A tyrosine on one helix of the target, a DinB-like domain-containing protein from Flavobacteriaceae, sat where the first two helices of a 63-residue minibinder came together against it. All structures and effects described here came from computational prediction, and real binding may differ.

Target sequence: MSLSSKQLASRLSQVILNGTWIANTNYKDQLTNLDYKIAIYKYNNLNSIAELTFHISYYIEGILAYFNTGKLTIKDKHSFNLPKINNQDEWENLLTNFWKQTERLLSKIEELSESDFTKPFFNIAYGDYLRNINGLIEHAYYHLGQIVLIKKLISK

Starting binder: DFFKDMSPGQQMALALRMDANGELTDEEFIKLVLEIIAKGDPDDDTPPISKEEVEEILEEAEQ

Modelled complex:
Amino acid sequence: MSLSSKQLASRLSQVILNGTWIANTNYKDQLTNLDYKIAIYKYNNLNSIAELTFHISYYIEGILAYFNTGKLTIKDKHSFNLPKINNQDEWENLLTNFWKQTERLLSKIEELSESDFTKPFFNIAYGDYLRNINGLIEHAYYHLGQIVLIKKLISK
Amino acid sequence: DFFKDMSPGQQMALALRMDANGELTDEEFIKLVLEIIAKGDPDDDTPPISKEEVEEILEEAEQ
Repeated sequence: MSLSSKQLASRLSQVILNGTWIANTNYKDQLTNLDYKIAIYKYNNLNSIAELTFHISYYIEGILAYFNTGKLTIKDKHSFNLPKINNQDEWENLLTNFWKQTERLLSKIEELSESDFTKPFFNIAYGDYLRNINGLIEHAYYHLGQIVLIKKLISK
Repeated sequence: DFFKDMSPGQQMALALRMDANGELTDEEFIKLVLEIIAKGDPDDDTPPISKEEVEEILEEAEQ
């Protein structure tokens, strides 16, 4: 395990689970104790908070599956196929799975050596491991901003 | 150009930090983030919202 891999895993952990560094907030901070009715609410044509949460969770699960199997099964067109959420327990189960799968991915990232970072991720067209993990982190911040936007719009 | 040389994810992280530090009102944050998502991210599968949709959301938020 290199210092680089620990730093990279820490950056992902900070945006999803526990960080206050770059954005001074994270997904767990924004979503813990959120009412499921707010989570599934669609403000105008915006994606709901639940759809955005599922979207990021979908990519985390897909990347984790790639680390475990060598197969990349992510399809962008399915990344918003949120299963119906009928109650608070179903919303909180989605969150619990999101945290759990993130922790599993962090462990896999920490196992990477420095030489692994420059290897092709899946194939040459996708770039290397470092580019894809950094891309996931930036993608997570992009949608975290949308989640906070929606929370402010609903509370006005 | 406030966001010169930043990716859309970096722009959002900065907007979030400014909001959390009390540097933006809620109205300022809403306008800023709507502008970011209206431009969109060419590497993202979510389409940008239109200028008309931004204006509609801003009008509703003022009520």

That tyrosine was Y142. Further along the same target helix lay a hydrophobic stretch, L144, G145, V148 and L149, followed by K152. Binder helices 1 and 2 covered this surface, an acidic binder loop ran past target H139, H143 and D76, and helix 3 met the target loop around N44.

The first mutant combined S7T and M12F. Binder S7, just before helix 1, had hydrogen-bonded to target E138, while M12 lay against target Y141, Y142 and G145. The pair was predicted to weaken binding. T7 kept the hydrogen bond, but F12 lost touch with Y141. A rigid ring may have fitted this spot less well than flexible methionine, though neither replacement was tested alone.

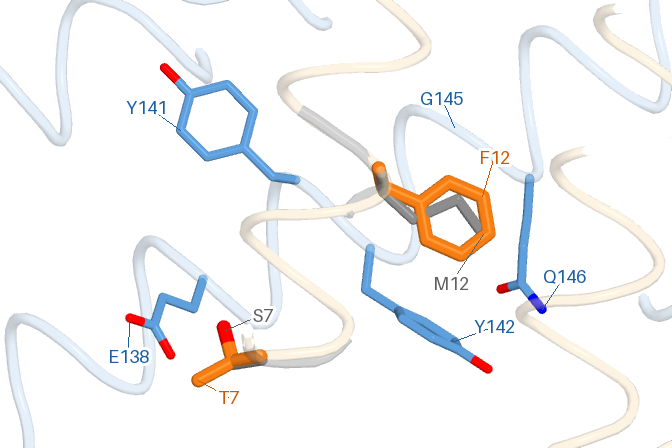
M12F and S7T near target E138, Y141, Y142 and G145, with old side chains gray, new ones orange and target residues blue. Throughout, dashed lines are the polar contacts of just the one model drawn; the discussion ignores those that don't recur across predictions.

D19E and D26L altered two binder aspartates, in helices 1 and 2, that both formed salt bridges with target K152. Predicted binding stayed about the same. E19 preserved its salt bridge and L26 rested against the lysine, suggesting that one acidic partner could suffice there.

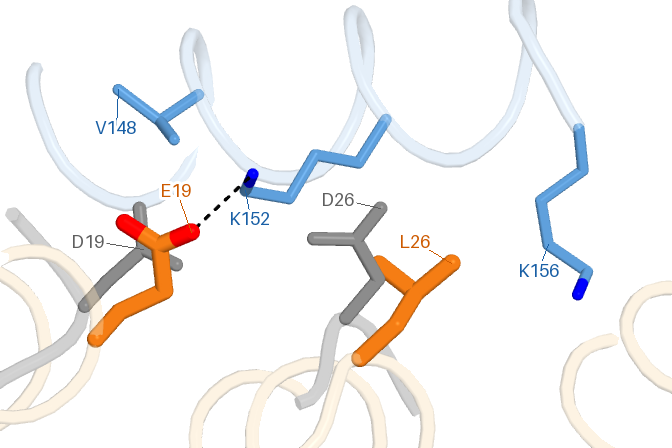
D19E and D26L beside target V148, K152 and K156.

Next came A20G in helix 1 and I37M in helix 2. Binder A20 had touched target N24, and I37 had contacted target Y142 and Q146. This mutant was predicted to strengthen binding and became the running best. G20 only grazed N24 and M37 kept Q146 alone, while the backbones of binder R17 and A61 gained hydrogen bonds to target N24 and K156. Removing a methyl group may have let helix 1 settle closer to N24, but the contacts did not show which replacement mattered.

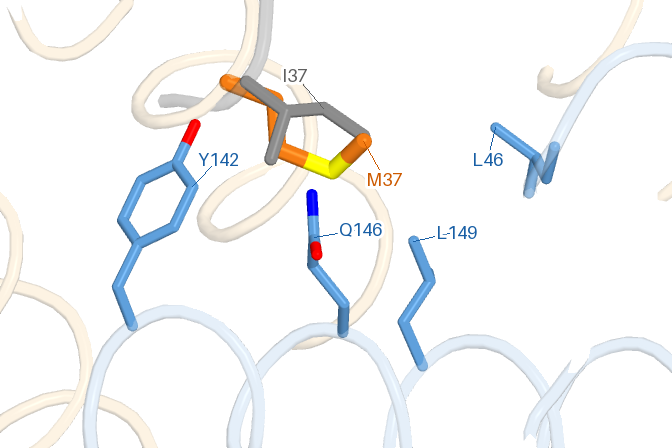
I37M among target L46, Y142, Q146 and L149.

D19L and T46Q were then tried on the new running best. Binder D19 had its salt bridge to target K152, and T46, in the loop, only brushed target N47, F80 and H143. The model predicted essentially no change in binding. L19 leaned on the lysine, and the longer Q46 hydrogen-bonded to N47 and reached F80. These gains may have offset the lost charge pair.

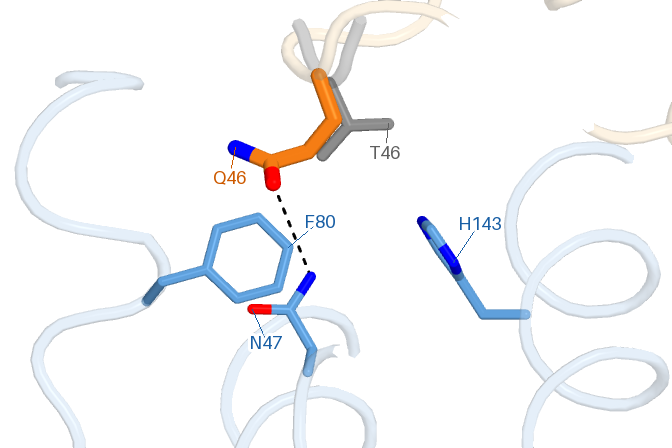
T46Q with target N47, F80 and H143.

Another mutant carried L16G, F29L, L34Q and E56L. Binder L16 in helix 1 had nestled among target A23, L144, G145 and V148, and F29 in helix 2 covered target V148, L149 and K152. Binder L34 and E56 had only marginal contact with target L149 and N44, respectively. The set was predicted to weaken binding greatly, and no reliable bound arrangement emerged. Shrinking L16 and F29 probably hollowed out the hydrophobic center of the interface, and glycine may also have loosened helix 1.

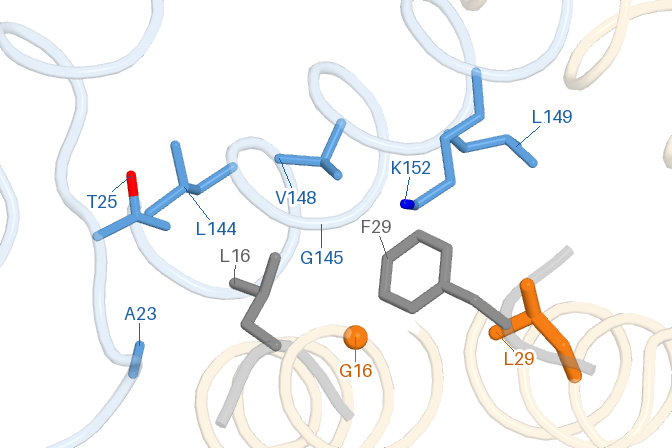
L16G and F29L laid onto the earlier design's pose, near target A23, L144, G145, V148 and L149.

R17F, D45H, E53S and A61D were spread across the binder. R17 had lain along target I22 and A23, D45 sat close to the like charge of target D76, E53 hydrogen-bonded to target N45, and A61 touched target K156. Together they were predicted to weaken binding. H45 hydrogen-bonded to D76, S53 kept the bond to N45 and D61 formed a salt bridge with K156. However, F17 lost A23, and binder D44 no longer rested on target H139. Those losses may have outweighed the attractive new polar pairs.

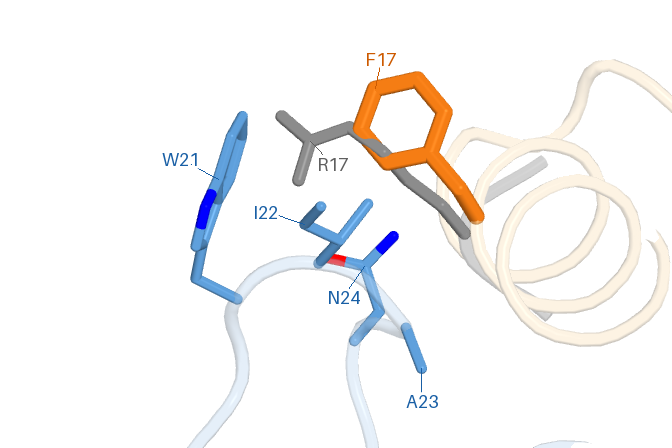
R17F next to target W21, I22, A23 and N24.

D45Y was paired with I57P. Binder D45 had faced target D76, and I57 in helix 3 had contacted target Y43, L46 and L153. Weaker binding was predicted, and the binder shifted on the target. Y45 lay against H139 and Y142, P57 made no lasting contact, and the bond from binder E53 to target N45 disappeared. Proline lacks the backbone NH that a helix needs, so it plausibly disturbed helix 3 as well as removing a hydrophobic anchor.

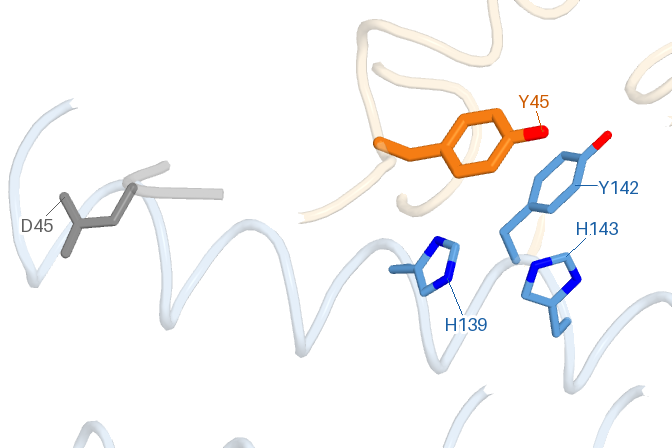
D45Y near target H139, Y142 and H143, with the old binder laid onto the new pose.

The next mutant brought together S7T, D19L, K39P and D45P. Binder S7 had bonded to target E138, D19 paired with target K152 and D45 adjoined target D76, while K39 in helix 2 had no regular partner. This combination was predicted to weaken binding. T7 kept its bond, L19 touched K152, and P45 met H55 and D76 without the charge repulsion. P39 stayed clear of the target, but binder I36 lost target Y142, so a proline distorting helix 2 was one possible cause. S7T, shared with the first mutant, was another.

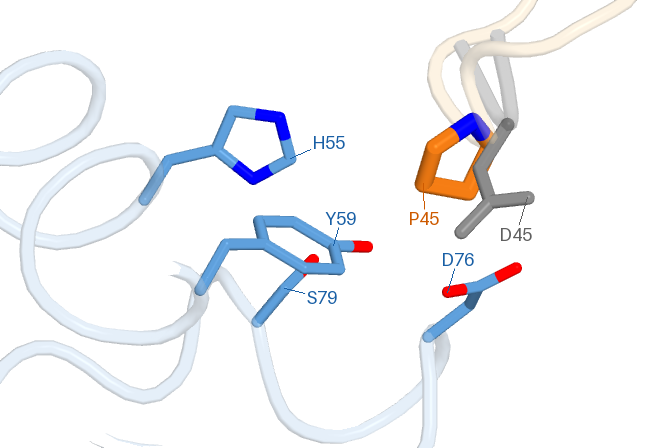
D45P with target H55, Y59, D76 and S79.

L16R, R17W, F29I and I57V followed. Binder L16 and F29 had covered the hydrophobic stretch around target V148, R17 had contacted target I22 and A23, and I57 had met target Y43, L46 and L153. The prediction was for much weaker binding. R16 lost L144, W17 lost A23, I29 retained only K152, and V57 gave up Y43 and L46 while picking up N44. Placing a charge in a nonpolar patch while trimming nearby hydrophobic side chains likely accounted for much of the drop.

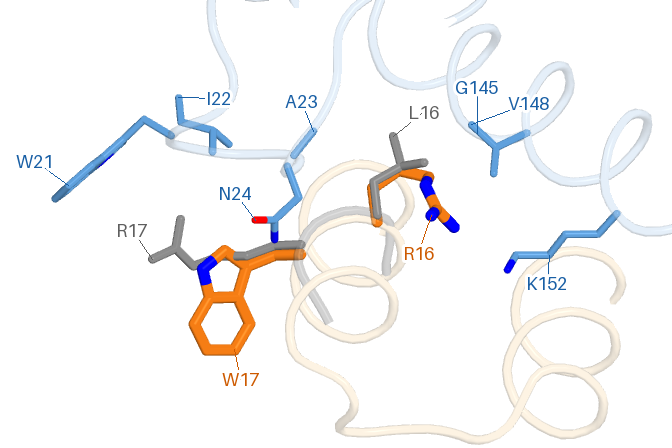
L16R and R17W near target I22, A23, N24, G145 and V148.

D41F and T46Q both lay in the binder loop, where D41 had no persistent contact and T46 skimmed target N47, F80 and H143. They left predicted binding roughly unchanged. F41 spread over target E138, H139 and Y142, and Q46 touched F80, but binder D44 no longer rested on H139. The ring may have exchanged one contact for another with little net benefit.

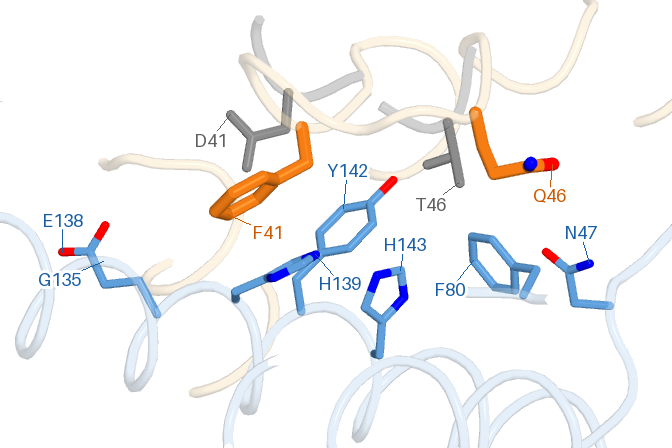
D41F and T46Q with target N47, F80, E138, H139 and Y142.

D19L, D41F, D45P and T46Q were then combined. Binder D19 had paired with target K152, D41 lacked a partner, D45 sat by target D76, and T46 made only glancing contacts. The mutant was predicted to strengthen binding, and it took over as the running best with all four replacements. L19 touched K152, F41 covered E138, H139 and Y142, and P45 fitted against H55, D76 and F80. Q46 reached F80 and hydrogen-bonded to N47 and Q146. Proline may have removed repulsion and stiffened the loop so that its neighbors sat better. Each replacement had already appeared in a mutant that brought no gain, so the benefit seemed to depend on context.

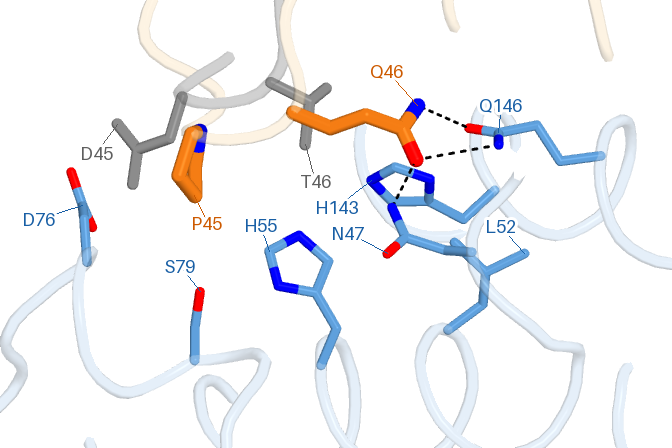
D45P and T46Q among target N47, H55, D76, H143 and Q146.

G9A, L16Y, R17K and M37K were made on that design. Binder G9 had grazed target E138, Y141 and Y142, and L16 filled the patch at target L144 and G145. R17 bonded to the backbone of target W21, and M37 touched target Q146. These changes were predicted to weaken binding sharply. A9 contacted E138 and K37 bonded to Q146, but K17 lost the W21 bond. Y16 left L144 and G145 for target N24, T25 and Q30. Tyrosine was probably too large for the leucine's place, and the loss of binder A13's contact with target Y141 suggested that helix 1 had been nudged.

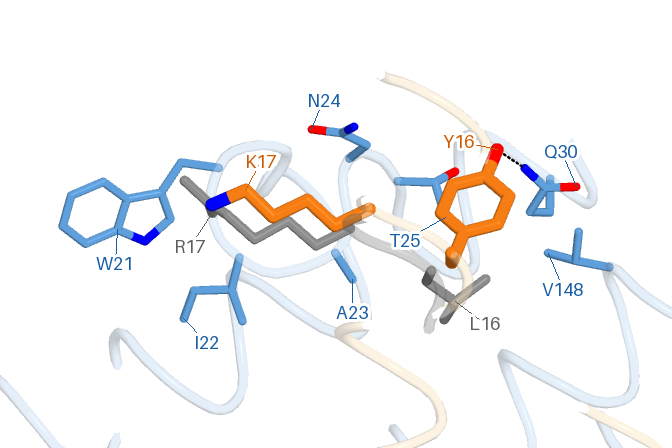
L16Y and R17K near target W21, A23, N24, T25, Q30 and V148.

A further mutant held L16I, G40V, E53Q and A61V. Binder L16 occupied its hydrophobic patch, whereas G40 lightly touched target Y142, E53 target N45, and A61 target L153 and K156. Binding was predicted to weaken. I16 kept all the leucine's partners, Q53 bonded to N44 and V61 touched K156. V40 made no stable contact, and neighboring binder F41 lost target E138 and H139. The loop may have needed glycine's flexibility to place that ring, although a subtler misfit of I16 remained possible.

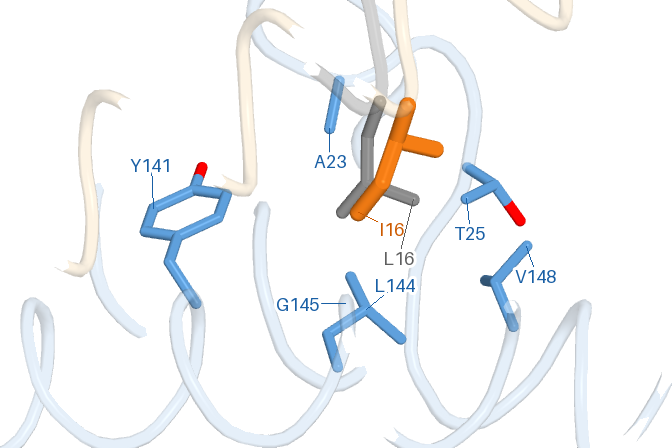
L16I against target A23, L144, G145 and V148.

V33L, M37L, P45L and I49F changed helix 2 and the loop. Binder V33 had contacted target L149, M37 target Q146, and P45 target H55, D76 and F80, while I49 just reached target L46. A large weakening of binding was predicted, along with a shifted pose. L33 added G145 and L37 added Y142, but L45 left the proline's site, F49 met Y59 and D76, and binder D44 lost its bond to target H139. Extra bulk and the loss of proline's rigidity probably rearranged the loop.

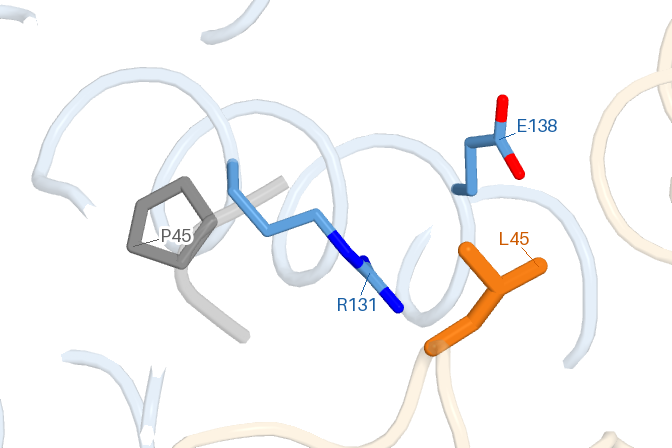
P45L near target R131 and E138, with the old binder laid onto the new pose.

V33A and E60Q replaced a helix 2 valine touching target L149 and a helix 3 glutamate hydrogen-bonded to target Y43 and N44. Little changed in predicted binding. A33 still reached L149 and Q60 kept the bonds, so neither the valine's bulk nor the glutamate's charge appeared essential.

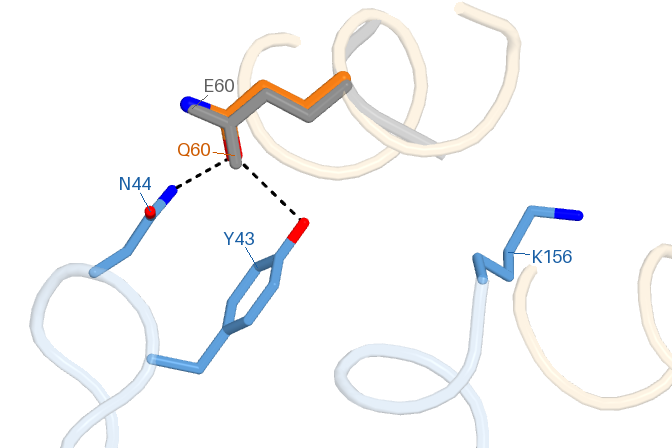
E60Q with target Y43, N44 and K156.

R17E, V33P, L34I and F41Y made up another mutant. Binder R17 had bonded to the backbone of target W21, V33 and more faintly L34 had touched target L149, and F41 covered target E138, H139 and Y142. The replacements were predicted to weaken binding. Y41 kept the ring contacts and added a bond to the H139 backbone, and both P33 and I34 touched L149. Yet E17 lost the W21 bond and binder F29 lost L149. The charge reversal and a proline inside helix 2 were the likeliest causes.

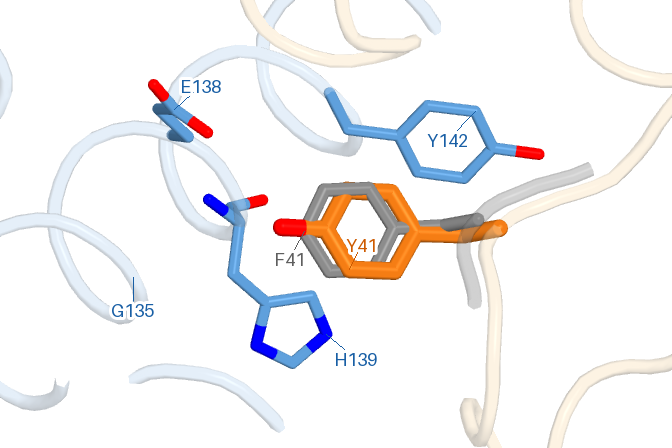
F41Y beside target G135, E138, H139 and Y142.

The best design overall carried D19L, A20G, I37M, D41F, D45P and T46Q. It was predicted to bind more strongly than the start, with a confidently modelled interface.

Final binder: DFFKDMSPGQQMALALRMLGNGELTDEEFIKLVLEIMAKGFPDDPQPPISKEEVEEILEEAEQ

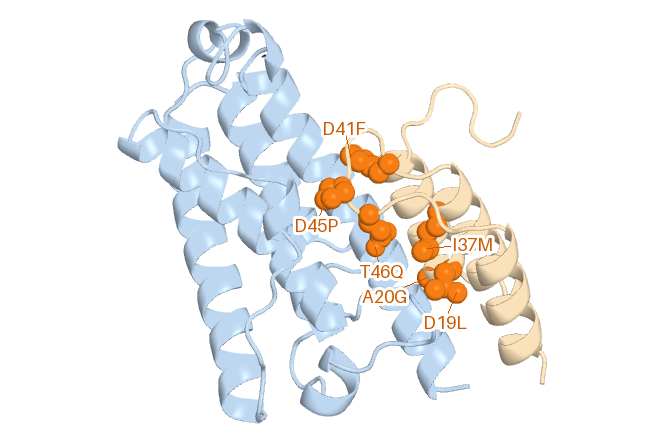
The whole final complex, with the target pale blue, the binder pale orange and side chains that differ from the start as orange spheres.

The predictions favored a closely fitted hydrophobic center: binder L16 against target A23, L144, G145 and V148, and F29 over target V148, L149 and K152. Binder P8, M12 and I36 surrounded target Y142, and I57 anchored helix 3 at target Y43, L46 and L153. Every mutant altering binder L16, R17, F29 or I57 fared worse, although always with other replacements present.

Around that center, the predictions favored binder R17 reaching the target W21 backbone, one acid such as D26 beside target K152, and a hydrogen-bonding side chain at binder position 60 for target Y43 and N44. In the binder loop, the preferred combination was G40, an aromatic F41, D44 bonding to the target histidines, an uncharged, rigid P45 beside target D76, and Q46 reaching target N47 and Q146. The changes to avoid were prolines within the binder helices, smaller side chains at 29, and glycine, charge or a large ring at 16.